# Side-chain edits in a minibinder against 2-aminomuconate deaminase

The target was a bacterial 2-aminomuconate deaminase.

Target sequence: MTKTANKNQRLNVSSGGAYESVFGYSRAVRVGDDVHVSGTCAPAGNEKSDVYTQTRAALAIIEKALADAGATTSQVVRTVVYLRDINDAEDVARAHLETFDAIRPASTLVQVTSMMRPWQKVEIEAYAKIV

Starting binder sequence: NHTPAEIQNFLAMSSLFLRMIERAKQLIKQAEDAGTKAGQKNAKALKGQLKELQDDFQDLIKAFA

The predicted pose of the binder on its target:
Amino acid sequence: MTKTANKNQRLNVSSGGAYESVFGYSRAVRVGDDVHVSGTCAPAGNEKSDVYTQTRAALAIIEKALADAGATTSQVVRTVVYLRDINDAEDVARAHLETFDAIRPASTLVQVTSMMRPWQKVEIEAYAKIV
Amino acid sequence: NHTPAEIQNFLAMSSLFLRMIERAKQLIKQAEDAGTKAGQKNAKALKGQLKELQDDFQDLIKAFA
């Protein structure tokens, strides 16, 4: 029997990012057993990195955000992957598979016209359910 | 050469960056106005974040030029 310790409490996870205070967002938000990880791209220093490397870096940040919210990567139920160029889908899919093959979340992969930084090739948001 | 859609996207994104930079400056002033050592430390961190926002905006401008 699941304990009722899962109060409908809210935890906002911060990573100290430059946009959090000025755009009004959190790295992740947990409400009860549901975790919402914001759209995440590779950090500064990846301006010339290929899309595979940028995807791995974004997923590493997402994994840390999940851990900070008390979740694990294995609890991810959905990812949404935004690409600048759909021709990069194979390389992004390779990185995604390496992380999620044992987990198999629901997923969307689509091309978008613009993202905040001109050099970013990928952005990923993730959703987890703590069970 | 830029399409109308590219120009509109650049203008929209520039407007967003300018608003974010202004908000960062306001937060810095608030931290400094607190008159505490904690406020001074917070202001220093926010100035670093403001620099990062300004660099991102410069990247946008450079990519559009």
């Amino acid at each position: 029997m699941t304990k009722t310790a899962n109060k409908n409490q809210r935890l906002n996870v911060s990573s100290g990012g430059a946009y959090e205070s000025v755009f009004g967002y959190s790295r992740a938000v947990r409400v009860g057993d549901d975790v919402h990880v914001s759209g995440t791209c590779a950090p500064a220093g990846n301006e010339k990195s290929d899309v595979y490397t940028q995807t791995r870096a974004a997923l590493a940040i997402i994994e840390k955000a999940l851990a900070d919210a008390g979740a694990t990567t294995s609890q991810v139920v959905r990812t949404v992957v935004y690409l600048r160029d759909i021709n990069d889908a194979e390389d992004v899919a390779r990185a995604h598979l390496e992380t999620f093959d044992a987990i198999r979340p629901a997923s969307t992969l689509v091309q978008v016209t613009s993202m905040m930084r001109p050099w970013q090739k990928v952005e990923i948001e993730a959703y987890a359910k703590i069970v | 050469n830029h399409t109308p859609a590219e120009i509109q996207n650049f203008l929209a994104m520039s407007s967003l960056f300018l608003r974010m930079i202004e908000r960062a400056k306001q937060l810095i002033k608030q931290a400094e106005d607190a008159g505490t050592k904690a406020g001074q430390k917070n202001a220093k961190a926010l100035k670093g974040q403001l620099k990062e926002l300004q660099d991102d905006f410069q990247d946008l401008i450079k990519a559009f030029a």

All structures and effects on binding were computed rather than measured, and they may be mistaken.

## F17E

The edit F17E, in the binder's first helix, was predicted to be deleterious. F17 had rested against target Y19 and M116, and with glutamate there the binder could not be placed reliably. A carboxylate is costly to strip of water, and these largely nonpolar neighbours probably offered little in return. The starting design remained the template, the best design so far on which each variant was built.

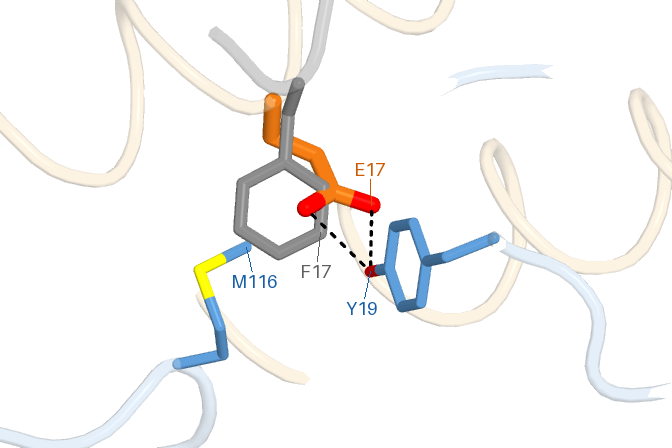
F17E beside target Y19 and M116, with the old side chain gray, the new one orange and target residues blue. Each close-up shows one of several predicted models, with close polar atoms joined by dashes; the description keeps to bonds found in a majority of the models.

## M20E

Predicted affinity fell with M20E, one turn further along the same helix. The methionine had lain among target Y19, V22, F23 and M116, whereas the variant had no well-defined bound position. The likely cause was again a charge pushed into a hydrophobic patch, and the edit was dropped.

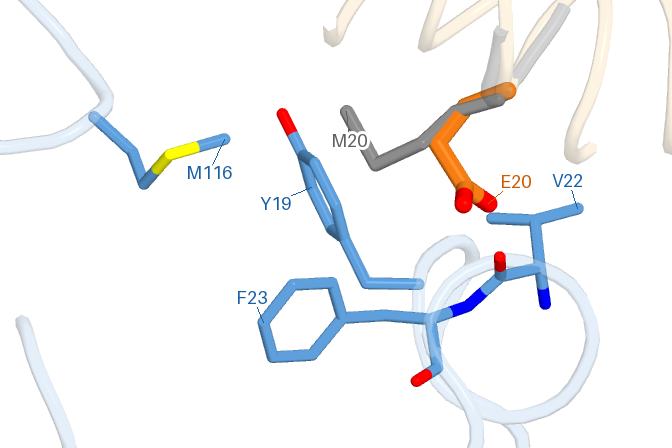
M20E, with the variant laid onto the template's pose, near target Y19, V22, F23 and M116.

## L53I

In the binder's second helix, L53I was superior by the score. Isoleucine met target A18, Y19 and V22 just as leucine had, so the contacts alone did not explain the gain. Branching nearer the backbone may have fitted the same nonpolar volume more snugly. This variant became the template.

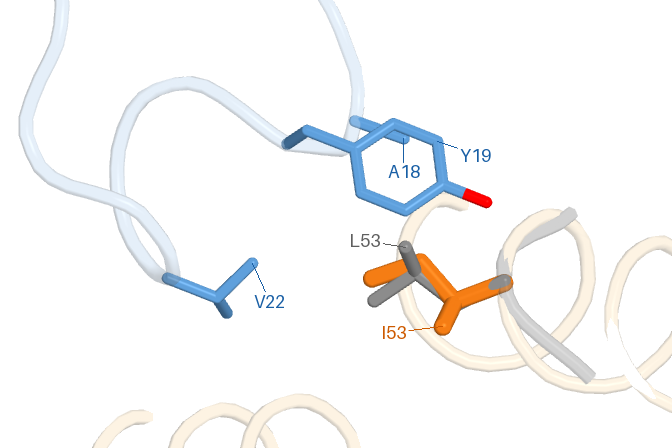
L53I with target A18, Y19 and V22.

## L16F and I53T

Pairing L16F with I53T made predicted affinity fall sharply. Binder L16 had leaned on target M116, and I53 on target A18, Y19 and V22, but the variant gave no trustworthy complex. Phenylalanine may have crowded the methionine, or the smaller, more polar threonine may have covered its patch poorly. The effects could not be separated, and neither edit was kept.

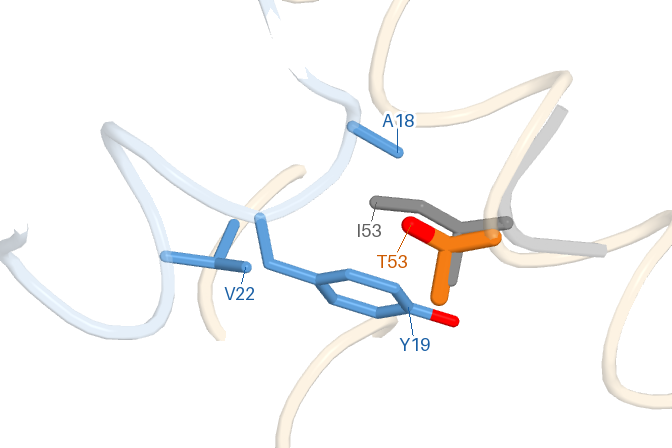
I53T alongside target A18, Y19 and V22.

## N9Q and M20F

Together, N9Q and M20F were predicted to be beneficial. Binder position 9 merely traded a glancing contact with target S114 for one with T113. In the template, M20 touched target Y19, V22 and M116; F20 kept these and also reached target F23, as methionine had in the starting design. A rigid aromatic ring plausibly suited this aromatic patch, although no variant tested M20F alone. Both edits were carried forward.

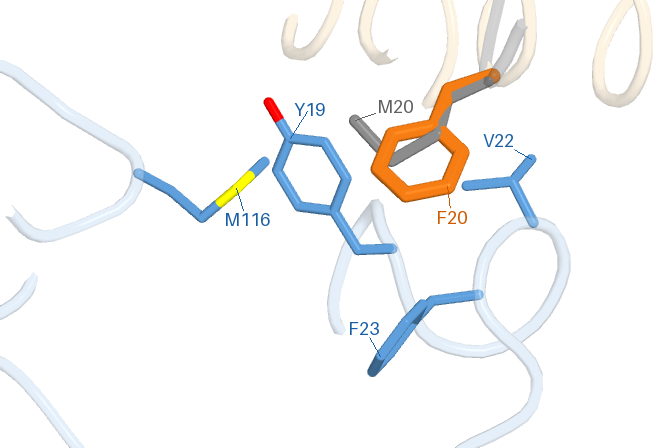
M20F among target Y19, V22, F23 and M116.

## F17D, L27F and D56G

The variant carrying F17D, L27F and D56G was far inferior by the score. In the template, F17 covered target Y19 and M116, L27 lay against target S21, and D56 made a hydrogen bond to target Y19 and a salt bridge to R117. No dependable binding arrangement emerged after the edits.

Aspartate put a charge at a nonpolar site, phenylalanine added bulk, and glycine removed a polar partner while probably loosening the second helix. Any of these could have contributed, and the template was unchanged.

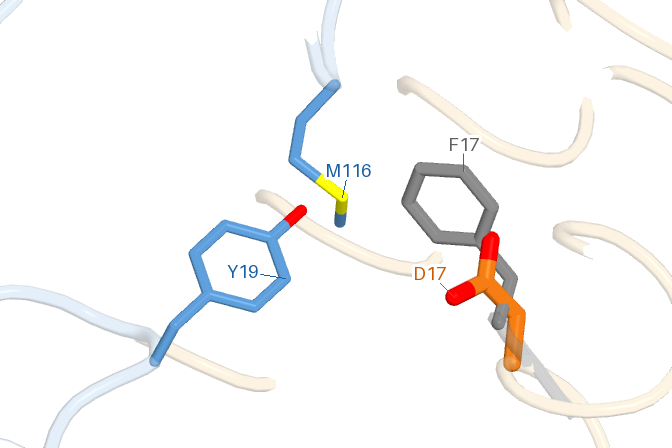
F17D, with the variant superposed on the template's pose, beside target Y19 and M116.

## Q9N

Reverting binder position 9 with Q9N was predicted to be neutral. Glutamine had grazed target T113, while asparagine formed a hydrogen bond to target S114. Such a bond at the rim may be worth little more than the bonds to water it replaces. The result pointed to M20F as the source of the earlier paired gain. The template retained Q9.

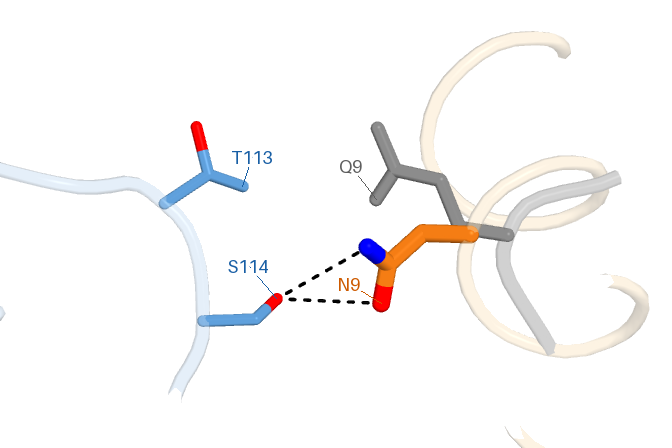
Q9N near target T113 and S114.

## A45K

Predicted affinity hardly moved with A45K, in the second helix. Neither alanine nor lysine made a persistent contact with the target, consistent with a side chain left in solvent. The edit was not adopted here.

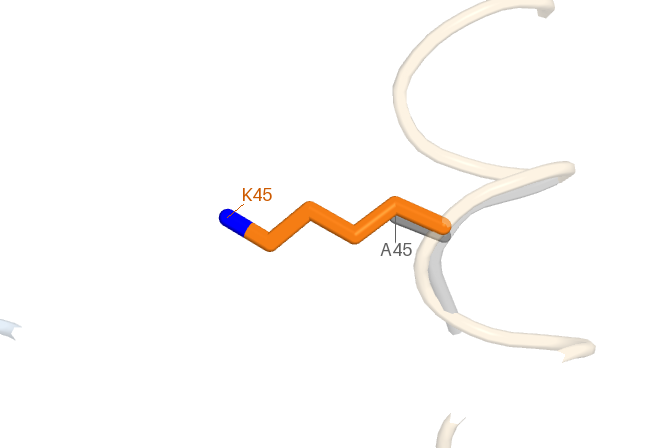
A45K, with no target residue near enough to be drawn.

## F17L and I53Y

The combination of F17L and I53Y was predicted to be strongly deleterious. Binder F17 and I53 had both pressed on target Y19, the former also meeting target M116 and the latter A18 and V22. The variant's placement on the target was uncertain. Leucine offered less surface than the ring it replaced, and tyrosine may have been too large for the isoleucine's site, but neither could be singled out. Both were discarded.

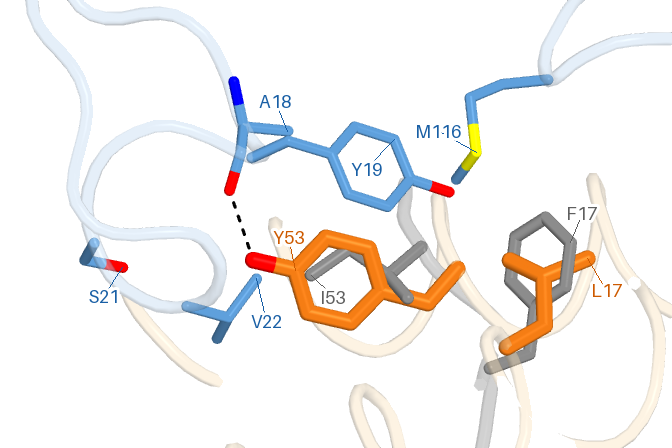
I53Y and F17L with target A18, Y19, S21, V22 and M116.

## Q49N

With Q49N, in the second helix, predicted affinity rose. Both amides sat against target A18, so no new contact accounted for the difference. Asparagine is a methylene shorter and may have given up less freedom on settling against this target loop. N49 entered the template.

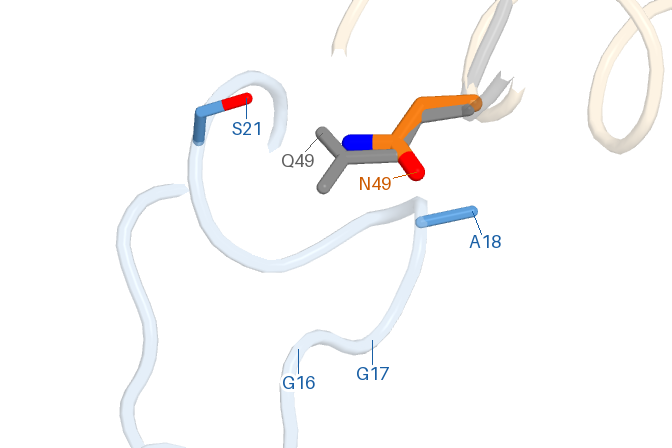
Q49N beside target G16, G17, A18 and S21.

## Q9N, M13L and A45K

Making Q9N, M13L and A45K at once gave a variant superior by the score. Binder N9 brushed target S114 as well as T113. Where M13 had sat firmly on target M116, L13 lightly skimmed S114, M115 and M116. K45 donated a hydrogen bond to the backbone of target G16, where alanine had made no lasting contact.

Q9N and A45K had each been neutral alone, which made M13L a candidate for the gain. Those tests preceded Q49N, however, and M13L was never isolated, so the credit belonged to the set. All three edits joined the template.

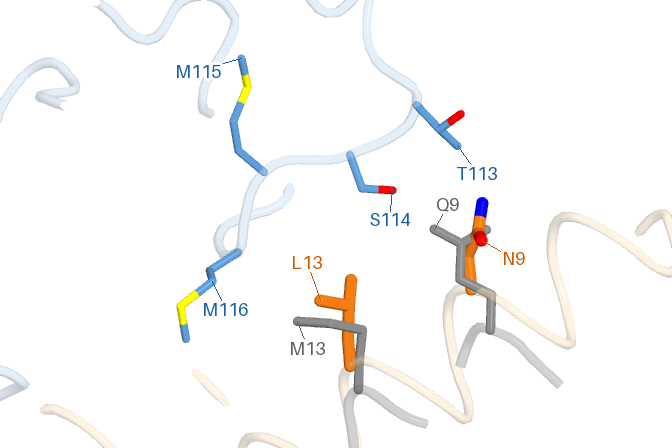
M13L and Q9N along target T113, S114, M115 and M116.

## L13N

The single edit L13N lowered predicted affinity. Asparagine skimmed target S114, M115 and M116 just as leucine had, leaving the loss unexplained by contacts. The two side chains are similar in shape, so polarity or asparagine's weaker helix preference may have mattered. Leucine stayed.

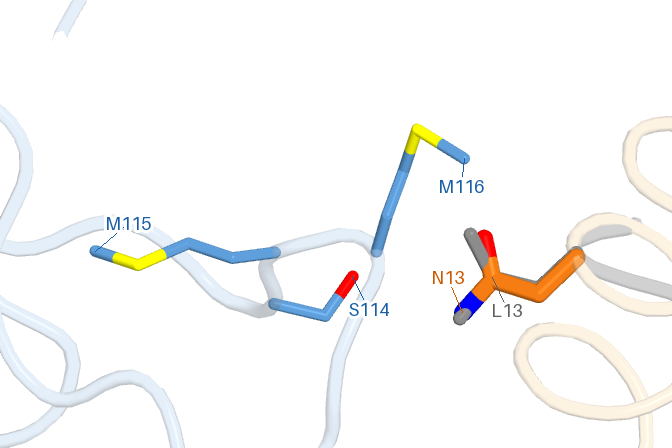
L13N next to target S114, M115 and M116.

## R23F, L46H and E52K

Predicted affinity fell steeply when R23F, L46H and E52K were combined. Binder position 23 still lay on target V22, and position 46 still only grazed target S21. K52 kept the contact with target A18 but lost glutamate's salt bridge to target R117, and the hydrogen bond from binder K45 to target G16 also disappeared.

Lysine may have repelled the arginine, or histidine in place of leucine may have disturbed the binder's own packing. The variant could not distinguish these from an effect of R23F, and it was set aside.

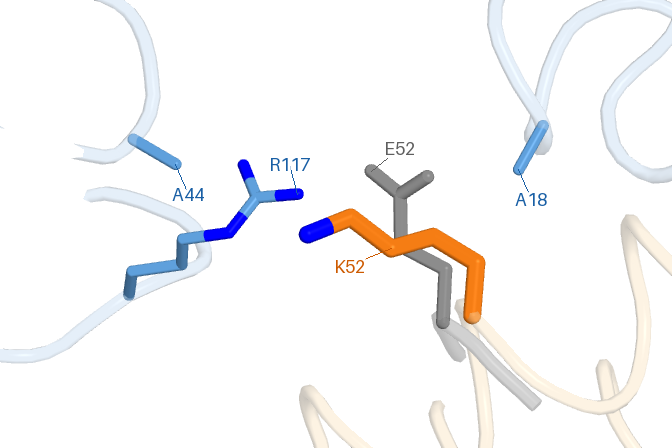
E52K with target A18, A44 and R117.

## F17M, D59F and A63I

A variant with F17M, D59F and A63I was markedly inferior by the score. Besides the contact of F17 with target Y19 and M116, the template had A63 nestled against target P118 and D59 just reaching it. The edited binder found no convincing position. All the replacements were nonpolar, so hydrophobicity alone seemed insufficient: losing the ring or crowding the proline could each have hurt. None was retained.

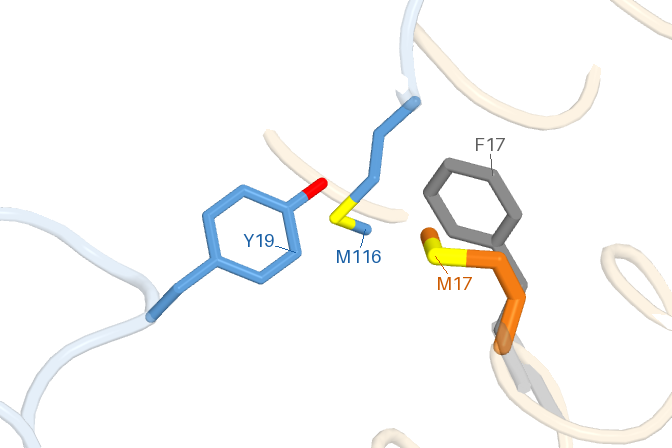
F17M, with the variant overlaid on the template's pose, near target Y19 and M116.

## L60K

On its own, L60K was predicted to be highly deleterious. Leucine, late in the second helix, had only a marginal contact with target P118. Lysine gained a hydrogen bond to the backbone of target M115, and binder D59 settled against P118, so the contacts did not account for the loss. Perhaps the charge was partly buried, or the leucine had helped hold the binder's helices together. The template kept L60.

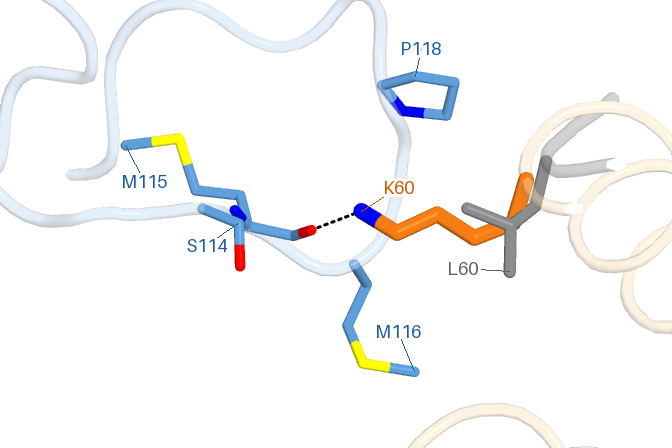
L60K beside target S114, M115, M116 and P118.

## E52I

The edit E52I left predicted affinity about level. Isoleucine maintained the contact with target A18, while the salt bridge to target R117 and the hydrogen bond from binder K45 to target G16 were lost. Either those interactions contributed little or nonpolar packing compensated. Their loss alone was therefore unlikely to explain the steep fall with R23F, L46H and E52K. E52 remained in the template.

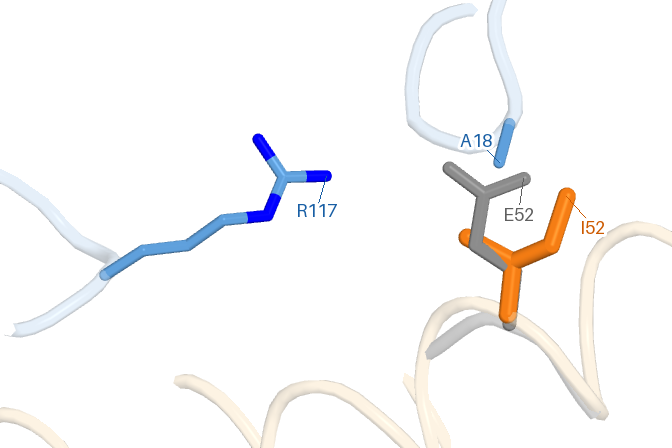
E52I with target A18 and R117.

## The design with M13L, M20F, A45K, Q49N and L53I

The best design overall was the template produced by Q9N, M13L and A45K, which also carried L53I, M20F and Q49N. Position 9 had returned to its original asparagine. This design was far superior to the start by the score, and its interface was modelled with confidence.

Final binder sequence: NHTPAEIQNFLALSSLFLRFIERAKQLIKQAEDAGTKAGQKNAKKLKGNLKEIQDDFQDLIKAFA

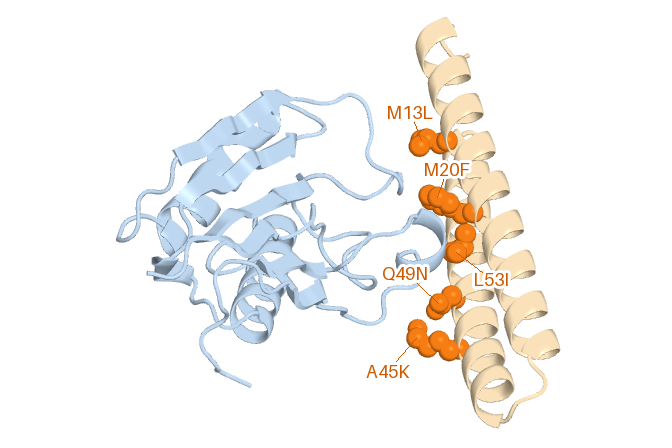
The whole final complex, with the target pale blue, the binder pale orange and side chains that differ from the start as orange spheres.

## What the predictions favored

The predictions favored nonpolar cover over target Y19, V22, F23 and M116. On the binder, that meant phenylalanines at 17 and 20 and isoleucine rather than leucine at 53, supported by L16 on target M116. Glutamate at 17 or 20 was disfavored. Every variant that replaced F17 fared worse, although only F17E tested that position alone.

Around this centre, the preferred binder had a short amide at 49 against target A18, and leucine rather than asparagine at 13. It retained D56, pairing with target Y19 and R117, along with R23 on target V22, L27 on target S21 and a small A63 on target P118. These four were edited only in combinations, so their individual requirements remained uncertain. Binder positions 9, 45 and 52 tolerated some substitutions, and their polar contacts appeared dispensable.

The predictions argued against charge in the hydrophobic centre and against lysine in place of binder L60, even with a hydrogen bond gained. More tentatively, they discouraged threonine or tyrosine at binder position 53, a positive charge facing target R117, and added bulk around target P118.